Mutations in a minibinder against a bacterial ArsR family regulatory protein

The target, an ArsR family protein: MISAYRSDIPPEWLHLSHVFAALGDEERQRILLLFEPGAPLNASDIARASTLSRTTVSHHLKLLCDAGILERSRHGREIHFRLCAAALIGHLKSVIDYLEDHR

The starting minibinder, 75 residues long: DDDVDPDEPVDAAVARLLRNTRRQGLDYFIGFLRRVLRRLERDQAAGRSVRPALKGLHIFARAFPVVQREIEASQ

Co-folded model of the target and the binder:
């Protein structure tokens, strides 16, 4: 039990559970670690590197895009994904500032 | 930096984060996330791999629902 914590949990802390659920999945973490900053990958590249099915990879990529961790773009007929470290940094700064202001 | 050991298994790192949070309170938990963010900022700015920061973020995300449930249980 976290007995040193003061008073009520801030409401926005409770909302963050879905964001961190997206980041807590072990398969999604393995996918994220395939990315180098500025180097896009498509779903076939990721499936080949991860031994997951294309369907499973596509599902994880959608969840990571929805959470703002990856950015998707169209290059001709292909969909490419890119780790957006700057966007992730901005999001995390907002979360930390919120948590520190309401603790 | 010292919070994320690339050779430590994820499960052990999560357990250590939870233990430290229970002993030192929520300020420790938030501080861990702040240190991960600083690592991400520094590595991104330097053009280095951000994998260490991504590992730290994963550890935090694994611990987050446990911390949330324990706080809620204490309400």
């Amino acid at each position: 039990m976290i007995s040193a914590y003061r008073s009520d949990i801030p409401p926005e802390w409770l909302h963050l559970s879905h964001v961190f659920a997206a980041l807590g999945d072990e398969e999604r973490q393995r996918i994220l670690l395939l990315f180098e900053p500025g180097a896009p990958l498509n779903a076939s590249d990721i499936a080949r590197a991860s031994t997951l099915s294309r369907t499973t990879v596509s599902h994880h990529l959608k969840l990571l895009c929805d959470a703002g961790i990856l950015e998707r773009s169209r290059h001709g007929r292909e969909i490419h994904f890119r780790l957006c470290a700057a966007a992730l940094i901005g999001h995390l700064k907002s979360v930390i500032d919120y948590l520190e202001d309401h603790r | 930096d010292d919070d994320v050991d690339p050779d430590e298994p994820v499960d052990a790192a999560v357990a250590r984060l939870l233990r430290n949070t229970r002993r030192q309170g929520l300020d420790y938990f938030i501080g861990f996330l702040r240190r991960v963010l600083r690592r991400l900022e520094r590595d991104q700015a330097a053009g280095r791999s951000v994998r260490p920061a991504l590992k730290g973020l994963h550890i935090f995300a694994r611990a987050f629902p446990v911390v949330q449930r324990e706080i809620e249980a204490s309400q």

The site is largely helical and hydrophobic. The binder's second helix lies against target L88, I89, L92, I96 and L99, while its third covers target F20, L23 and L33. Salt bridges join binder D27, R34, E41 and R51 to target R103, E100, K93 and E36, respectively.

Nothing here is measured in an experiment: structures and binding effects alike are computed predictions. Each trial mutates the best binder so far, called the reference, and is compared with it. Mutations carry forward only when the calculation favors them.

What does L37I+E41R do to the starting design? The pair is disfavored by the calculation. In the second helix, isoleucine at 37 keeps leucine's contacts with target I89 and L92 but loses K93 and I96. Arginine at 41 replaces the salt bridge to target K93 with a close approach of positive charges. Poorer packing, repulsion or both could be responsible.

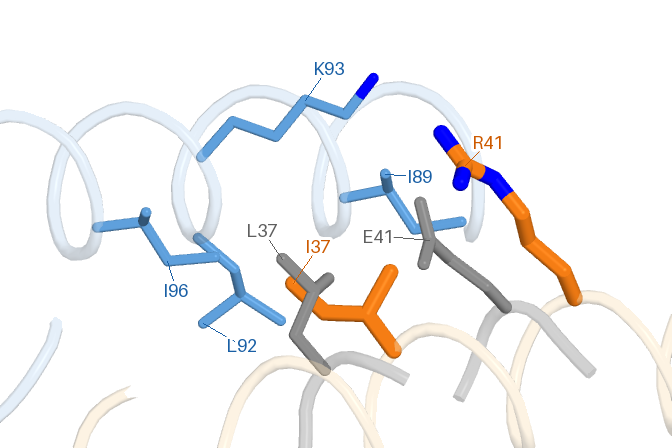
L37I+E41R is shown with old side chains in gray, new ones in orange, and target I89, L92, K93 and I96 in blue. In every panel, a dashed line is a polar contact in that particular model; the text counts only contacts that most of the models share.

How does E72R+Q75M fare at the binder's C-terminal end? The calculation has no clear preference. Binder E72 only grazes target L14, as Q75 does target S7, D8 and I9. Neither replacement finds a lasting partner, so little seems to be at stake.

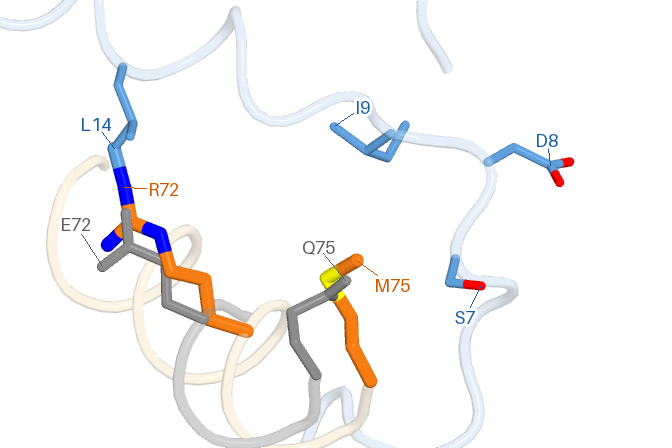
E72R+Q75M appears beside target S7, D8, I9 and L14.

What follows from L33F+E41K in the second helix? It is strongly disfavored. The larger side chain at binder position 33 meets target V95 instead of I96, and lysine at 41 cannot form the salt bridge to target K93. Both charge reversals at 41 accompany a setback, which suggests that the glutamate matters, though neither is tested alone.

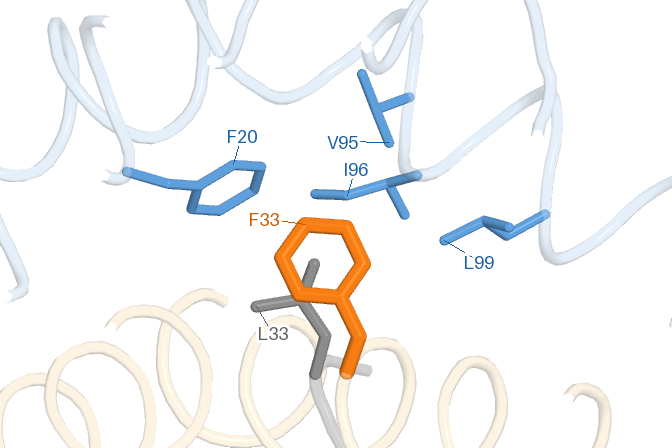
L33F is drawn with target F20, V95, I96 and L99.

How does the calculation respond to E72D? It rates the design about level with the reference. Aspartate keeps the charge on a shorter side chain and gives up only a marginal contact with target L14.

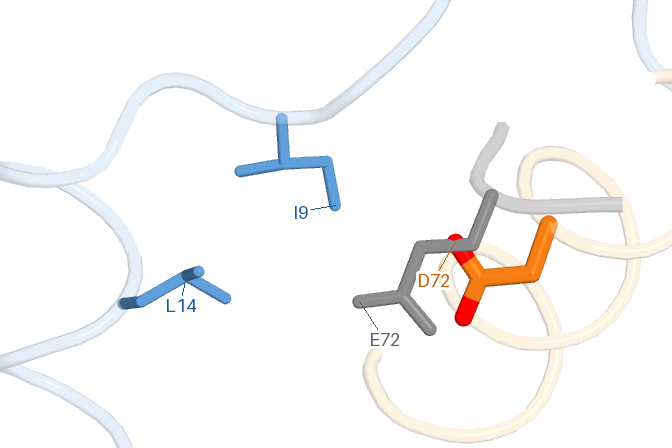
E72D is shown near target I9 and L14.

What is the effect of D43L in the second helix? It is favored by the calculation and becomes the reference. Neither side chain holds a contact with the target, so local contacts do not explain the gain. The binder does settle differently: its L26 and F29 leave target Y5 and W13 for L99, and its L33 gains target V95. Leucine suits a helix better than aspartate, which may contribute indirectly.

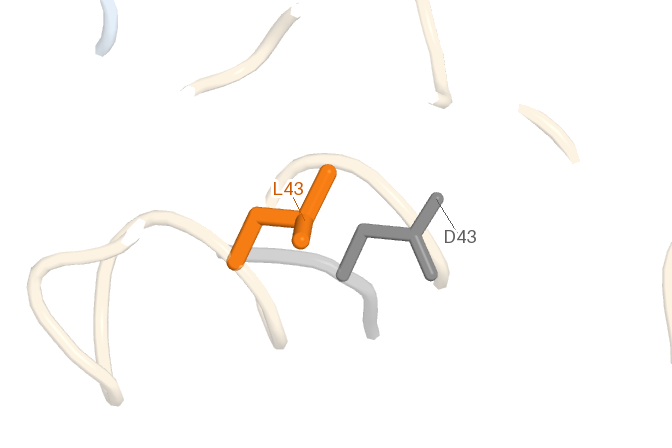
D43L is shown with no target residue near enough to draw.

Where does L37M+L54D leave the design? The calculation disfavors it by a wide margin. Methionine at 37 trades target I89 for I96. In the third helix, binder L54 rests against target L32 and L33, whereas aspartate merely brushes target Q29. Placing a charge by that hydrophobic patch is a likely cost, although the two mutations are not separated.

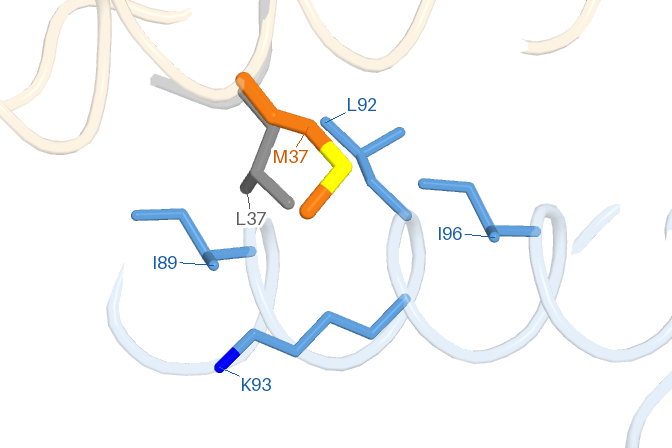
L37M appears with target I89, L92, K93 and I96.

What happens with L33M+R51M? This pair is disfavored. Methionine at binder position 33 keeps target V95 and I96 but loses L92. At 51, in the third helix, methionine still touches target L33, but cannot reproduce arginine's hydrogen bond to that residue's backbone or its salt bridge to target E36. These polar losses may account for part of the decline.

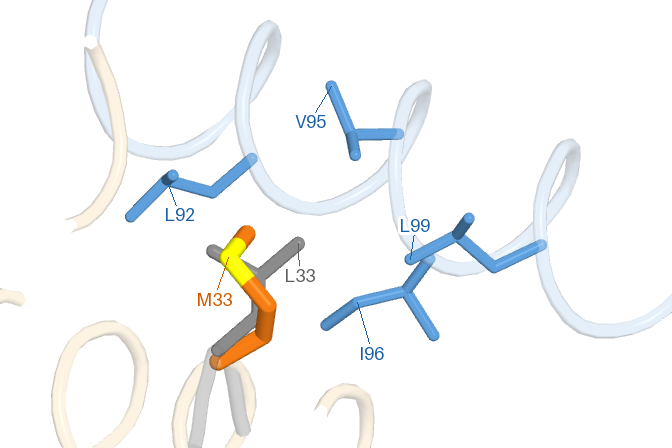
Binder L33M is drawn with target L92, V95, I96 and L99.

How is G31A received? It is neither favored nor disfavored. Alanine generally stabilizes helices relative to glycine, but neither residue engages the target from this spot in the second helix.

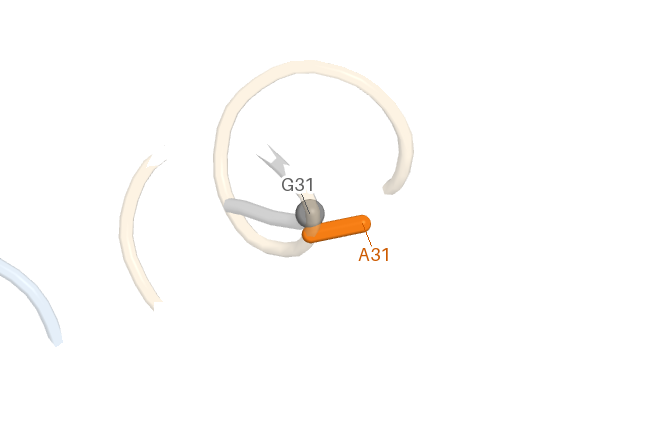
G31A is shown without target residues, as none lies close by.

What comes of L33V+Q44M? The prediction stays about the same. Valine at binder position 33 retains target I96 while giving up L92 and V95. Farther along the helix, methionine at 44 adds target A86 to glutamine's partners, A85 and I89. The effects may each be small, or they may cancel.

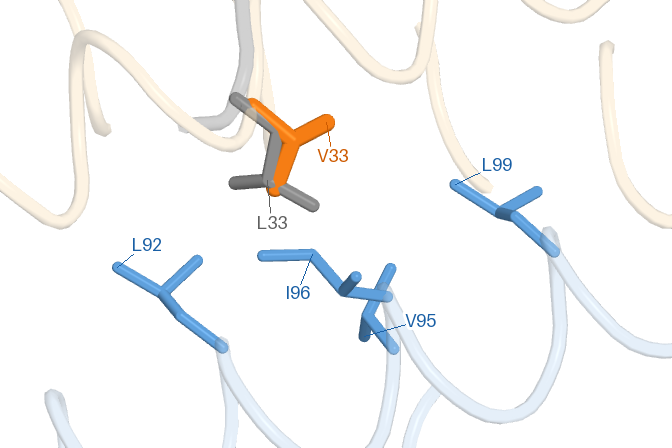
Binder L33V is shown beside target L92, V95, I96 and L99.

How does R34N+Q68M compare with the reference? The two come out roughly even. Asparagine at 34 loses the salt bridge to target E100 and most of the contact with I96. In the third helix, methionine at 68 lies against target W13 and Y98, where glutamine only skims W13. New packing could be offsetting a loss, or neither change may matter much.

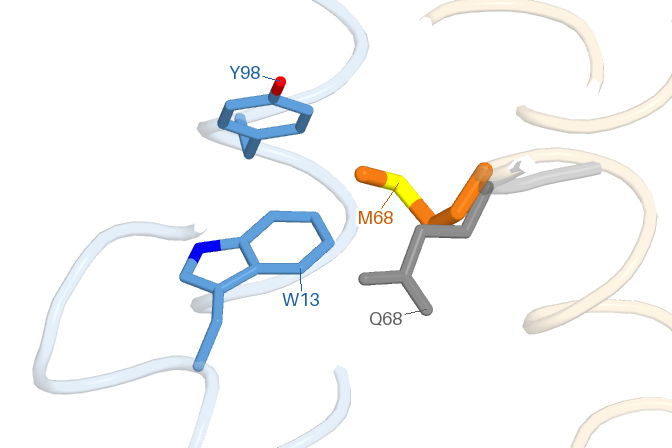
Q68M appears with target W13 and Y98.

What does Q44R bring? It makes no clear difference to the calculation. Like methionine, arginine reaches target A86 as well as A85 and I89, and the extra reach appears to be worth little.

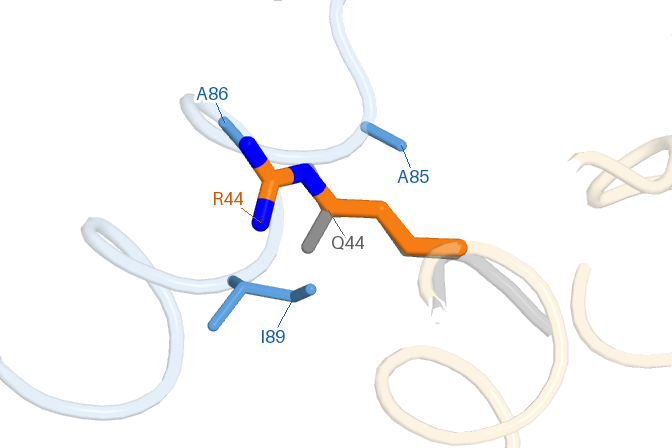
Q44R is drawn beside target A85, A86 and I89.

How does P65L fare in the third helix? The calculation favors it, and it joins D43L in the reference. Proline makes no persistent contact, while leucine lies against target F20 and A21. Covering this hydrophobic surface probably helps, as may restoring the backbone hydrogen bond donor that proline lacks. The binder also repositions, with its L26 and F29 moving from target L99 to W13.

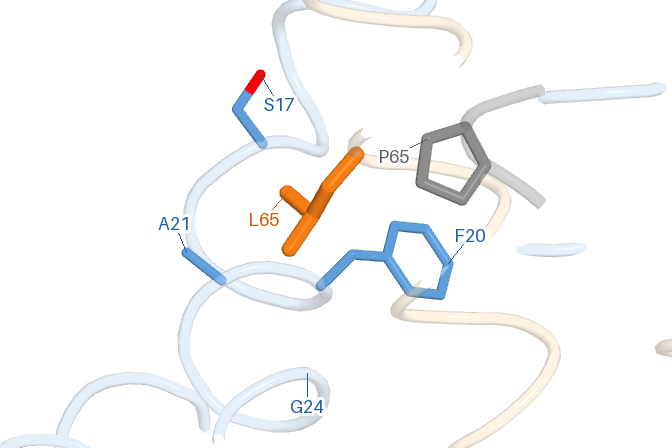
P65L is shown with target S17, F20, A21 and G24.

What is the result of L33A+A61S? The pair is favored, and both mutations enter the reference. Their partners are unchanged: binder position 33 touches target I96, and 61 touches target F20 and L23. Elsewhere, binder L26 and F29 return from target W13 to L99, and binder D27 meets target R103. A smaller residue at 33 might permit this adjustment, but neither mutation can be credited alone.

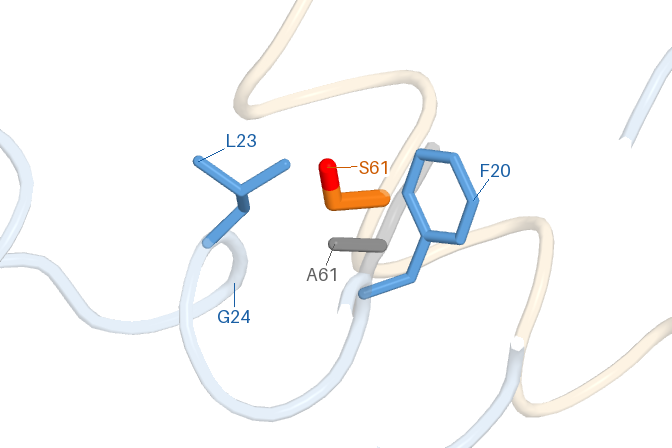
A61S appears beside target F20, L23 and G24.

What does the calculation make of R34A? It is essentially indifferent. Alanine removes the salt bridge to target E100 and scarcely reaches I96, while binder R51 gains a hydrogen bond to the backbone of target F35. Together with the R34N trial, this suggests that the bridge is dispensable.

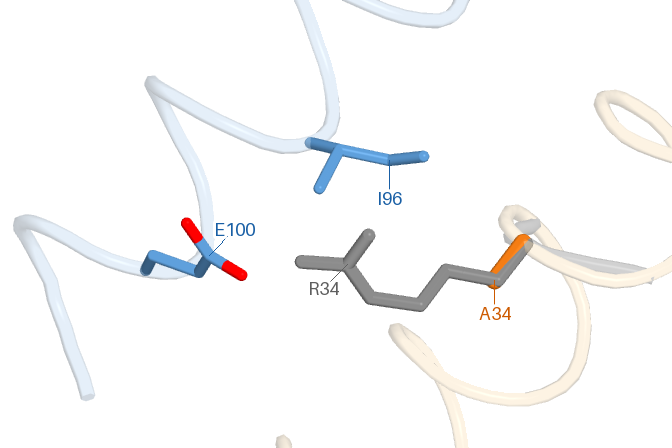
R34A is drawn with target I96 and E100.

How does Q68E affect the design? The outcome is neutral. Glutamate resembles glutamine in shape and keeps the contact with target Y98, with no new salt bridge for its charge.

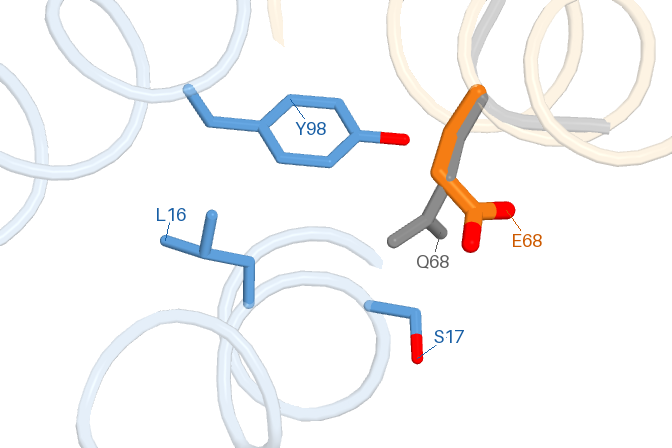
Q68E is shown near target L16, S17 and Y98.

What follows from Y28F+I59D? The calculation strongly disfavors it. Neither position engages the target steadily, before or after, so direct contacts offer no explanation. Elsewhere, binder L26, D27 and V36 lose their packing against target L99, R103 and L92, and binder R23 approaches the like-charged target R103. Aspartate at 59 might unsettle the third helix, but Y28F in the second cannot be ruled out.

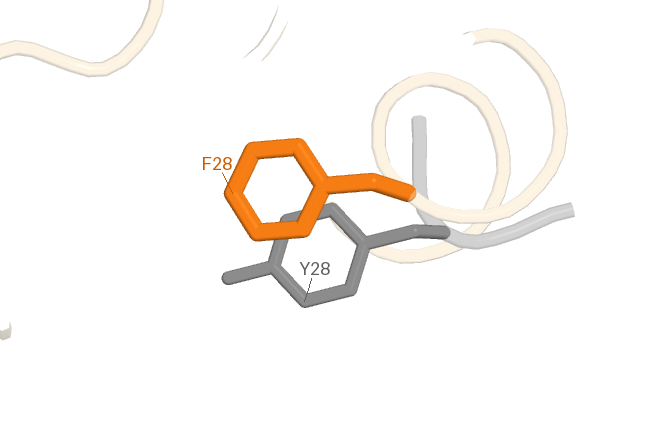
Y28F is shown with no target residue within drawing range.

What happens with S61W? It is heavily disfavored. Tryptophan touches target F20 and L23 just as serine does, but neighboring binder F60 loses target F20, and binder L40 and D27 lose their packing against target L88 and R103. A space that accepts alanine or serine probably cannot hold so large a ring without displacing its surroundings.

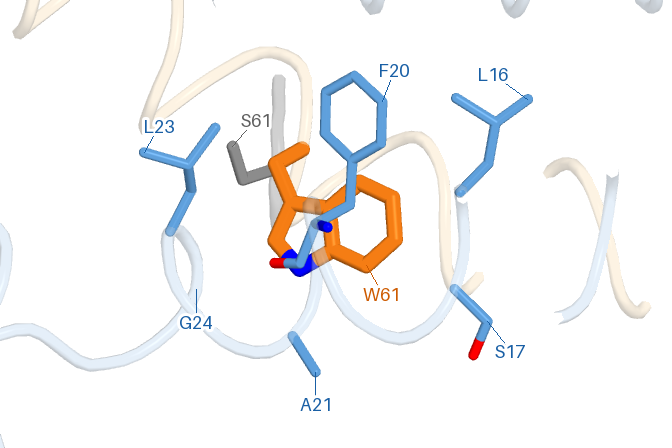
S61W appears among target L16, S17, F20, A21, L23 and G24.

How does Q44L compare with the reference? Neither is clearly favored. Leucine keeps target I89 and exchanges A85 for A86. As with methionine and arginine, this position seems tolerant of quite different chemistry.

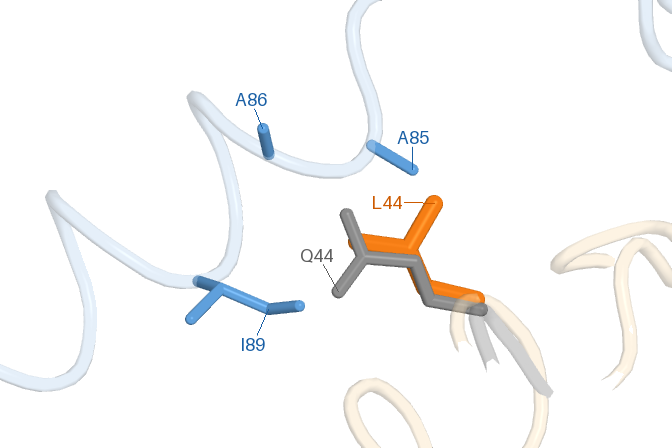
Q44L is drawn with target A85, A86 and I89.

The best design overall carries L33A+D43L+A61S+P65L. The calculation strongly favors it over the start, and its interface is predicted with confidence.

Its sequence is: DDDVDPDEPVDAAVARLLRNTRRQGLDYFIGFARRVLRRLERLQAAGRSVRPALKGLHIFSRAFLVVQREIEASQ

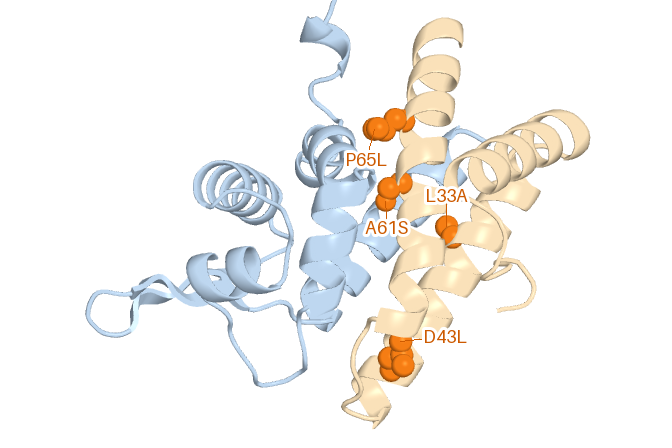
The final complex is shown with the target in pale blue, the binder in pale orange, and the side chains of L33A+D43L+A61S+P65L as orange spheres.

Against this target, the predictions favor a broad hydrophobic face built from two helices. On the second, binder L26, F29 and I30 gather around target L99, while binder V36, L37 and L40 cover the stretch from target L88 to I96. On the third, binder L54 meets target L32 and L33, binder L57 spans target L23, L88 and L92, and binder F60, F64 and L65 surround target F20. Leucine is preferred to proline at 65, and to aspartate at 43, away from direct contact. Small residues at binder positions 33 and 61 are favored as a pair.

The predictions also support keeping acidic binder E41 opposite target K93 and binder R51 opposite target E36, though that evidence comes from paired mutations. Binder positions 31, 34, 44, 68, 72 and 75 tolerate the substitutions tried without a clear gain. The clearest thing to avoid is a bulky ring at 61. With less certainty about individual causes, the calculation also argues against a positive charge at 41, aspartate at 54 or 59, phenylalanine or methionine at 33, and replacing the leucine at 37.